Mutations at the interface of a nanobody with a BrnT family toxin

The binder covers a surface of the BrnT family toxin from Alphaproteobacteria that is built from strands, adjoining loops and part of a helix, with hydrophobic side chains lying beside acidic ones. All structures and effects described here are computed, and none is measured by experiment.

Target sequence: MAEWDREKNRSNQAKHGVAFEDFERFNWEFAACFDIQCVDGEEREVWIGPIDDTLHVAVLTMRDDIERLISLRRATSREVELWRREF

Starting nanobody sequence: EVQLVESGGGLVQAGDSLRLSCTASGRTISNAIMAWFRQAPGKEREFVSVIWTIIGRTDYADSVRGRFSISADSAKNTVYLQMNSLKPEDTAVYYCAVRLGYFSAGYYRVSAYAHWGQGTQVTVSS

Predicted complex (target, then binder):
């Protein structure tokens, strides 16, 4: 169960047109981790998977044993292609 | 439903090598996060190794780093744990586990994994 910052959710909506609440419908059964990044000593996982019928990219991090959603956006055509190779 | 079946355990001498296998059914492992844990008598189940199969990243508990190697064969839907230079303290039941998407408190933790195999016994004698 991921948590998120309300201010980060607002900025994500302004930038990407996607509310973090939509992540509650993220279909983990058809999702996979396509990248792991380390930013300032903080590990971030990049997941691609569907919300309803549209593939999204979710960026997640772990801080103090709490899973946090940092970014949520619709997948690009290239990311859809990457996902299709695995699903 | 995901099912995991471990195999390859047995009785070996200190210094020997052994390769464990974990074959999955009901889901391909090609896009999974797979791990090995072990449980010695009277102890808690502890992390051994993990692999993010798409990106090929691996990690290991300090106690096995340099001796154990995790790998995946997507064509056989199987994850392996190659255990070299075995020691008596490696004696345990070894479990395979799969993480089904939730990013948990840490991949070292039992709670990060949704499905588990039945385990395979490894016994290392002096």
């Amino acid at each position: 169960m991921a948590e998120w910052d309300r201010e980060k959710n607002r900025s994500n909506q302004a930038k990407h047109g996607v509310a973090f609440e939509d992540f509650e419908r993220f279909n983990w059964e058809f999702a996979a981790c396509f990248d792991i990044q380390c930013v300032d000593g903080e590990e971030r996982e990049v997941w691609i998977g569907p919300i309803d019928d549209t593939l999204h990219v979710a960026v997640l991090t772990m801080r103090d044993d709490i899973e946090r959603l940092i970014s949520l956006r619709r997948a690009t055509s290239r990311e859809v292609e990457l996902w299709r190779r695995e699903f | 439903e995901v099912q995991l079946v471990e195999s390859g355990g047995g009785l070996v001498q200190a210094g020997d090598s052994l390769r464990l296998s974990c074959t999955a059914s009901g889901r391909t492992i090609s896009n999974a996060i797979m791990a090995w844990f072990r449980q010695a008598p009277g102890k808690e189940r502890e992390f051994v190794s993990v692999i993010w199969t798409i990106i090929g990243r691996t990690d290991y508990a300090d106690s096995v780093r340099g001796r154990f190697s995790i790998s995946a064969d997507s064509a056989k839907n199987t994850v392996y744990l190659q255990m070299n230079s075995l020691k008596p303290e490696d004696t345990a039941v070894y479990y395979c586990a799969v993480r089904l998407g939730y990013f948990s408190a840490g991949y070292y933790r039992v709670s990060a994994y949704a499905h588990w195999g039945q385990g395979t016994q490894v016994t290392v004698s002096s």

Residues are numbered sequentially along each chain, without an antibody numbering scheme. Mutations are always in the binder, and each mutant is built on and compared with the best design so far.

The W52Y/I54L mutant is predicted to bind more strongly than the starting design. In CDR2, Y52 keeps the tryptophan's packing on target C33 and I36 and its hydrogen bond to E45, and now also packs on E45, which may mean the smaller ring fits better. L54 meets target F34 and E86 as the isoleucine did. Elsewhere, binder Y108 gains contact with target D65, while S30 loses a hydrogen bond to target E86 and R99 a salt bridge to target E45. Both mutations are kept.

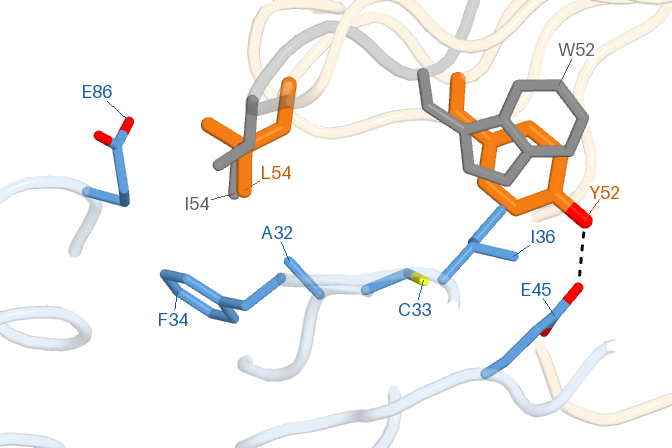
W52Y and I54L near target C33, F34, I36, E45 and E86, with old side chains gray, new ones orange and target residues blue. Here and below, any dashes link polar atoms that lie close in one sampled model; the text goes by what most predictions agree on, which may be fewer bonds.

For L54F/G101P, predicted affinity falls sharply. F54 retains target F34 but loses E86, while CDR3 position 101 only grazes target W28 with either residue. The binder shifts, and its Y108 and R109 lose target D65. Either the bulkier ring or proline's rigid backbone could be responsible, and neither is kept.

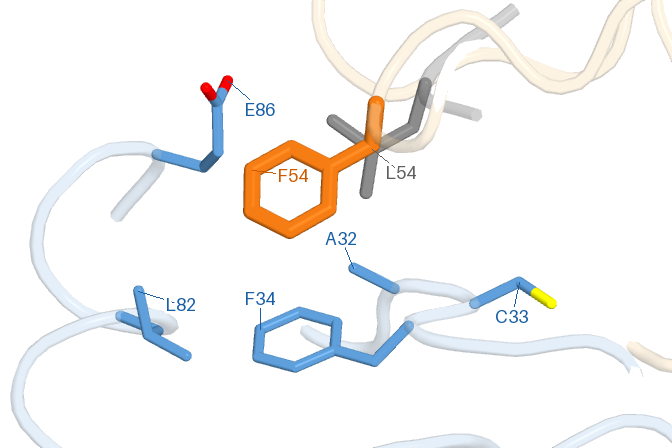
L54F near target F34 and E86.

With Y102E/Y108T, the binder is expected to bind far less tightly, and no reliable pose emerges. These CDR3 tyrosines had supplied packing on target M1 and W28 (Y102), and packing and a hydrogen bond to target D65 (Y108). Removing both rings while adding negative charge near an acidic surface plausibly costs too much.

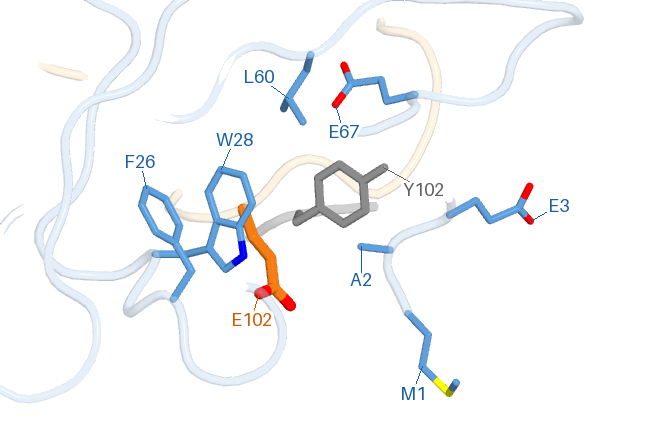
Y102E overlaid on the earlier pose, near target M1 and W28.

R57Y/Y107R is predicted to enhance affinity. In CDR2, Y57 still packs on target I36 and replaces the arginine's salt bridge to E43 with a hydrogen bond. In CDR3, Y107 had no stable contact, whereas R107 forms salt bridges with target E43 and E45. The positive charge thus appears better placed, even though binder Y108 loses target D65. Both mutations are carried forward.

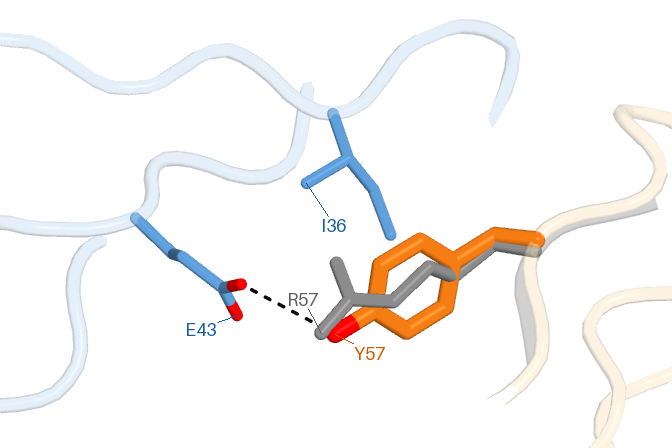
R57Y beside target I36 and E43.

If we introduce I55T/R99K, the modelled binding is much looser and there is no dependable pose. I55 in CDR2 had packed along target C33, F34, D35 and I36, and R99 in CDR3 had by now formed a salt bridge with target E67. Threonine offers less hydrophobic surface, and lysine keeps the charge with less reach, so either could contribute.

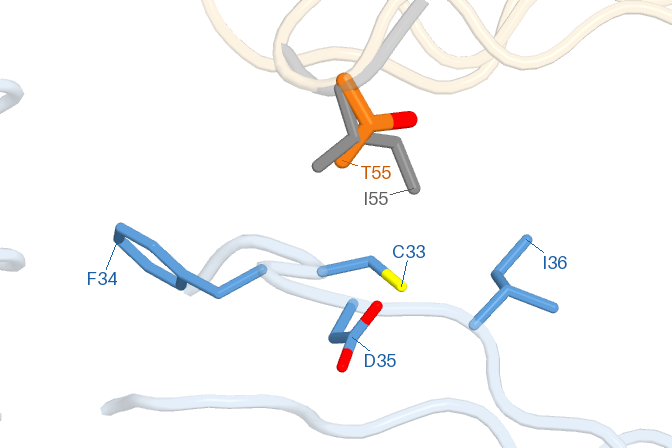
I55T overlaid on the earlier pose, beside target C33 to I36.

According to the prediction, L100M/Y102H leaves the binder about as good at holding the target. CDR3 position 100 loses a marginal contact with target W28. Y102 had packed on target M1, A2, W28 and E67, whereas H102 only brushes W28. The contacts do not explain why this loss is tolerated, and the pair is not adopted.

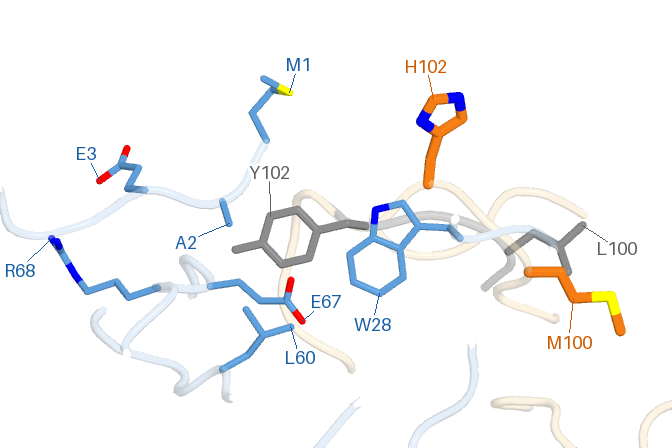
Y102H and L100M near target M1, A2, W28 and E67.

The N31E/A105L mutant is predicted to bind less strongly. In CDR1, E31 adds target F87 to the existing A32 contact but brings a like charge close to target E86. In CDR3, A105 had only skimmed target D65 and E67, while L105 packs on E45, L60, T61 and E67 and makes a backbone hydrogen bond to E67. However, binder Y102 loses target M1, A2 and W28. That loss or the charge repulsion may outweigh the gains.

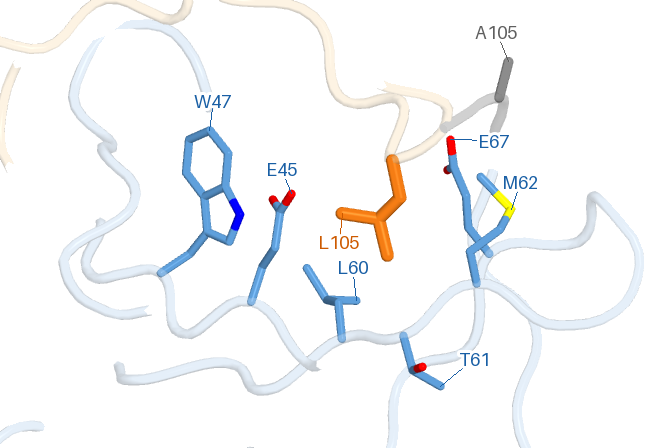
A105L near target E45, L60, T61 and E67, with the old binder overlaid on the new pose.

For Y52S/G106A, computed affinity drops steeply. Serine gives up all of the tyrosine's contacts with target C33, I36 and E45, presumably because it is too short. In CDR3, A106 loses the glycine's faint contacts with target M62, D65 and E67. The pose moves: binder F103 settles on target E45 and W47, while binder I33, I55 and Y102 each lose a contact.

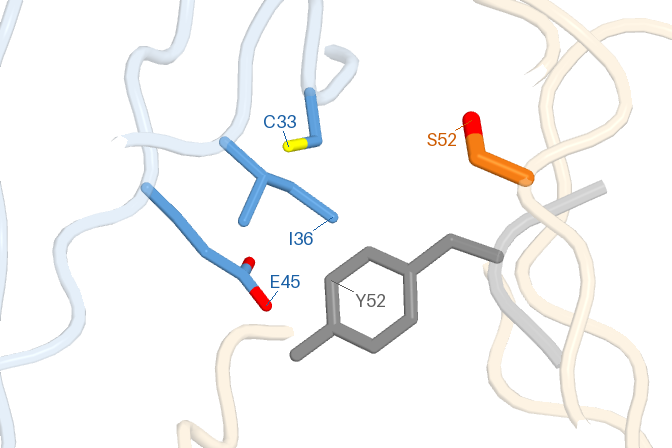
Y52S beside target C33, I36 and E45.

With Y52W/G106S, binding is expected to be far weaker, and the binder cannot be placed with confidence. Tryptophan reached target C33, I36 and E45 in the starting design, so it is not inherently incompatible. It may suit the altered neighbors poorly, or position 106 may need glycine's small size and flexibility.

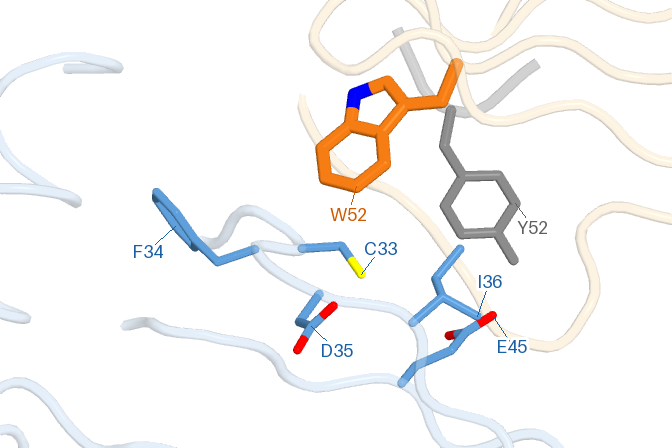
Y52W near target C33, I36 and E45.

S30A/N31Y is predicted to roughly preserve affinity. In CDR1, A30 drops the serine's slight contact with target E86, and Y31 packs on target F87 as well as A32. Binder Y108 gains target M62, while Y102 loses target M1. These small changes seem to balance, and the best design so far stands.

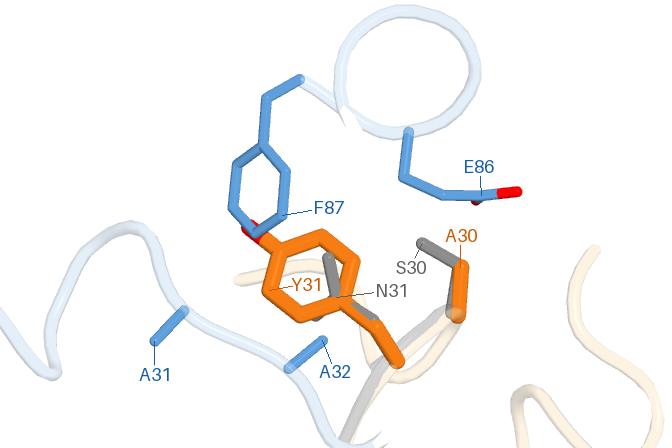
N31Y and S30A near target A32, E86 and F87.

Introducing Y52R/Y57P gives much looser predicted binding, with no trustworthy pose. This removes both CDR2 rings that pack on target I36, along with the hydroxyls that bond to E45 and E43. Arginine complements the local charge but may not replace the packing, and proline may distort the backbone.

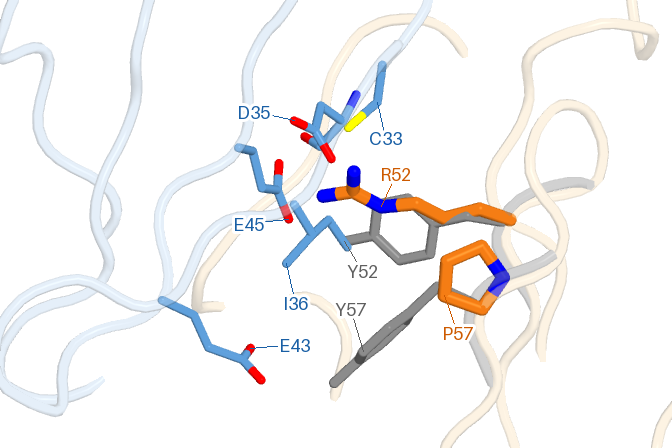
Y52R and Y57P overlaid on the earlier pose, near target I36, E43 and E45.

According to the prediction, Y52N/Y102V makes the binder far worse at holding the target. Its placement becomes uncertain. Asparagine is probably too short to cover target C33 and I36 while reaching E45, and valine lacks the ring that lay against target M1 and W28.

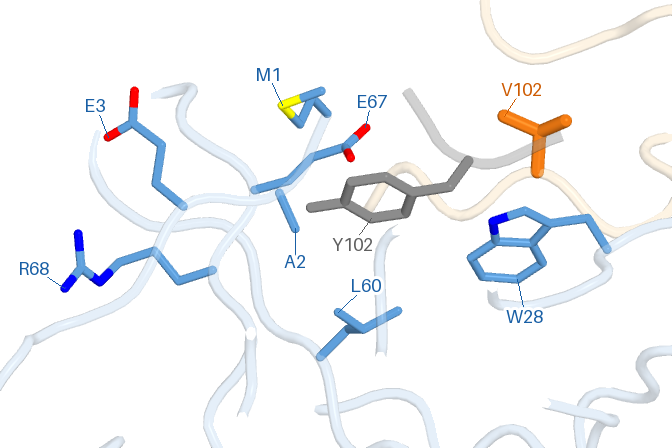
Y102V near target M1, A2, W28 and E67.

The Y52W/Y102S mutant is predicted to bind much less strongly, and it too lacks a reliable pose. Position 52 stays aromatic, but position 102 retains little surface to offer target M1 and W28. Given the earlier tolerance of histidine, a ring at 102 may matter, although no mutant tests this alone.

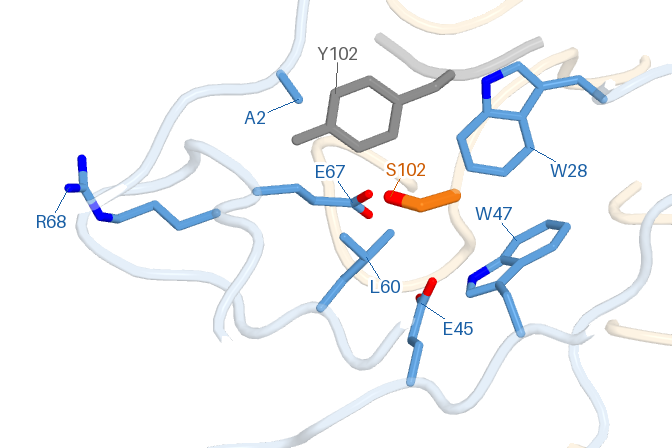
Y102S overlaid on the earlier pose, near target A2, W28 and E67.

For Y52W/R99Q, modelled affinity falls sharply and no pose is well defined. Neutral glutamine cannot reproduce the salt bridge to target E67. Tryptophan at 52 has now fared badly with several partners, but each partner could itself account for the loss.

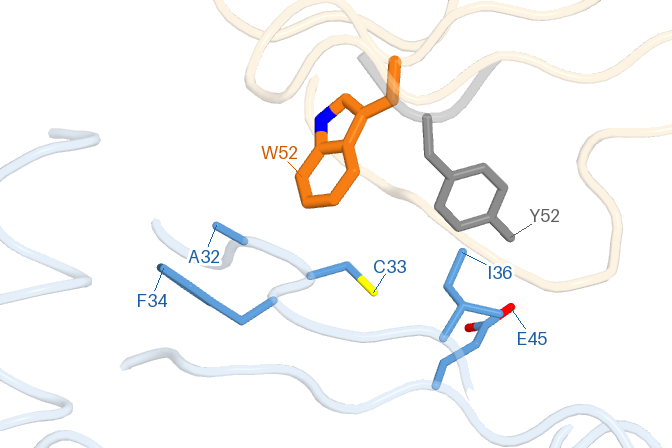
Y52W beside target C33, F34, I36 and E45.

With Y57L/F103T, the binder is expected to bind far less tightly. L57 still packs on target I36 but cannot hydrogen bond to E43. In CDR3, F103 had only grazed target E67, and T103 makes no stable contact. The lost hydrogen bond is the clearest change, though the phenylalanine may also support its loop.

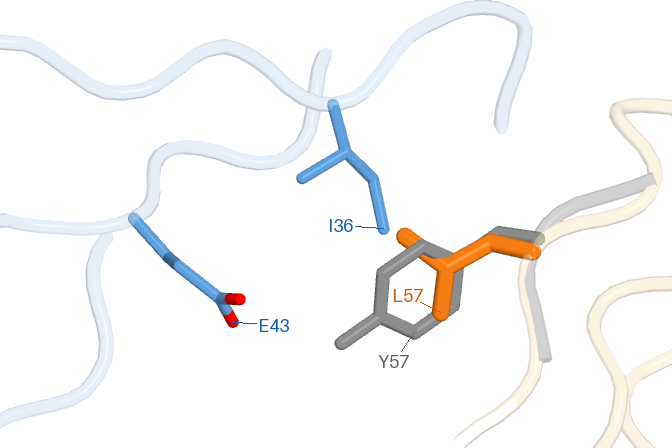
Y57L beside target I36 and E43.

L54V/Y57L is predicted to lower affinity greatly. V54 keeps target F34 and E86, while L57 again holds target I36 and loses E43. Binder N31, I55 and Y102 also lose target A32, C33 and A2, respectively. Both Y57L mutants therefore suggest that position 57 needs a polar group as well as bulk.

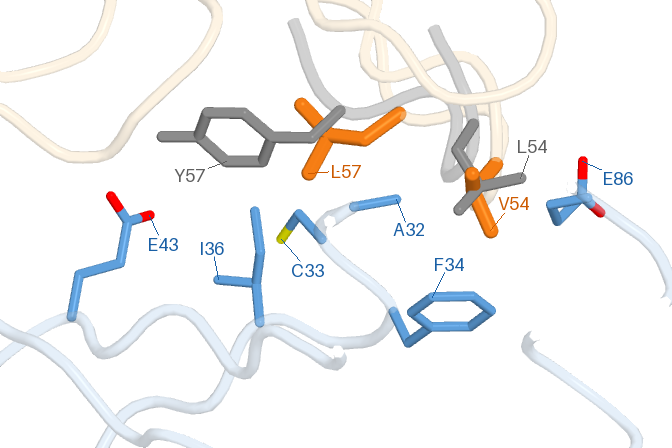
L54V and Y57L near target F34, I36, E43 and E86.

If we introduce R27K/N31T, the modelled binding is tighter. In CDR1, K27 turns the arginine's marginal contact with target E29 into a salt bridge. T31 extends packing from target A32 to E86 and F87 without adding negative charge, and binder Y108 gains target M62. Y31 also reached F87 with no net benefit, so the salt bridge or the E86 contact may matter more. Both mutations are kept.

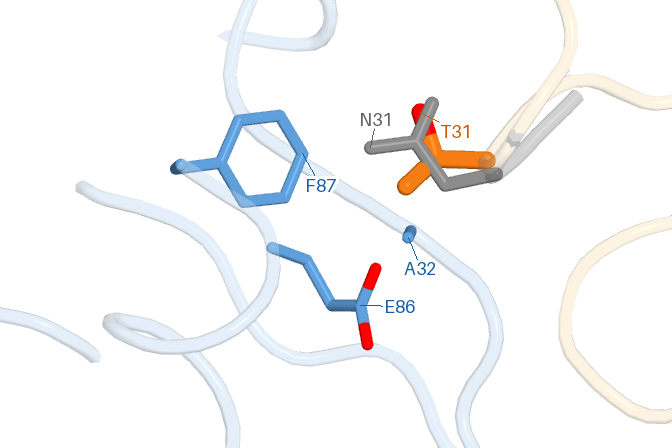
N31T beside target A32, E86 and F87.

This last mutant is the best design overall. It carries R27K, N31T, W52Y, I54L, R57Y and Y107R, has a confidently modelled interface, and is predicted to bind far more strongly than the starting design.

Final nanobody sequence: EVQLVESGGGLVQAGDSLRLSCTASGKTISTAIMAWFRQAPGKEREFVSVIYTLIGYTDYADSVRGRFSISADSAKNTVYLQMNSLKPEDTAVYYCAVRLGYFSAGRYRVSAYAHWGQGTQVTVSS

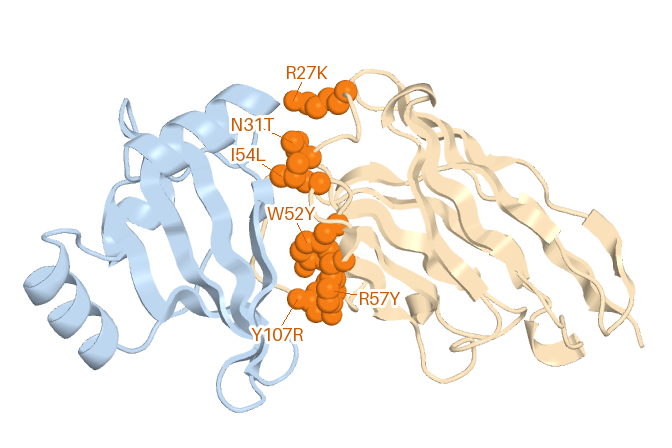
The final complex, with the target pale blue, the binder pale orange and side chains that differ from the start shown as orange spheres.

The predictions favor a binder that covers target C33 to I36 with hydrophobic side chains and meets the nearby acids with polar or positive groups. In CDR2, this means aliphatic residues at 54 and 55, and tyrosines at 52 and 57 that pack on I36 while hydrogen bonding to E45 and E43. Positive residues suit binder positions 27, 99 and 107, opposite target E29, E67 and the E43/E45 pair. A small neutral residue fits at 31, binder I33 covers target W47, and a ring at 102 lies against target M1. G106, whose backbone bonds to that of target D65, appears best left unchanged. Because mutations came in pairs, individual roles remain inferences, but the predictions argue against adding acidic residues, shrinking the side chains at 52, 55 or 99, removing the polar group at 57, and placing proline at 57 or 101.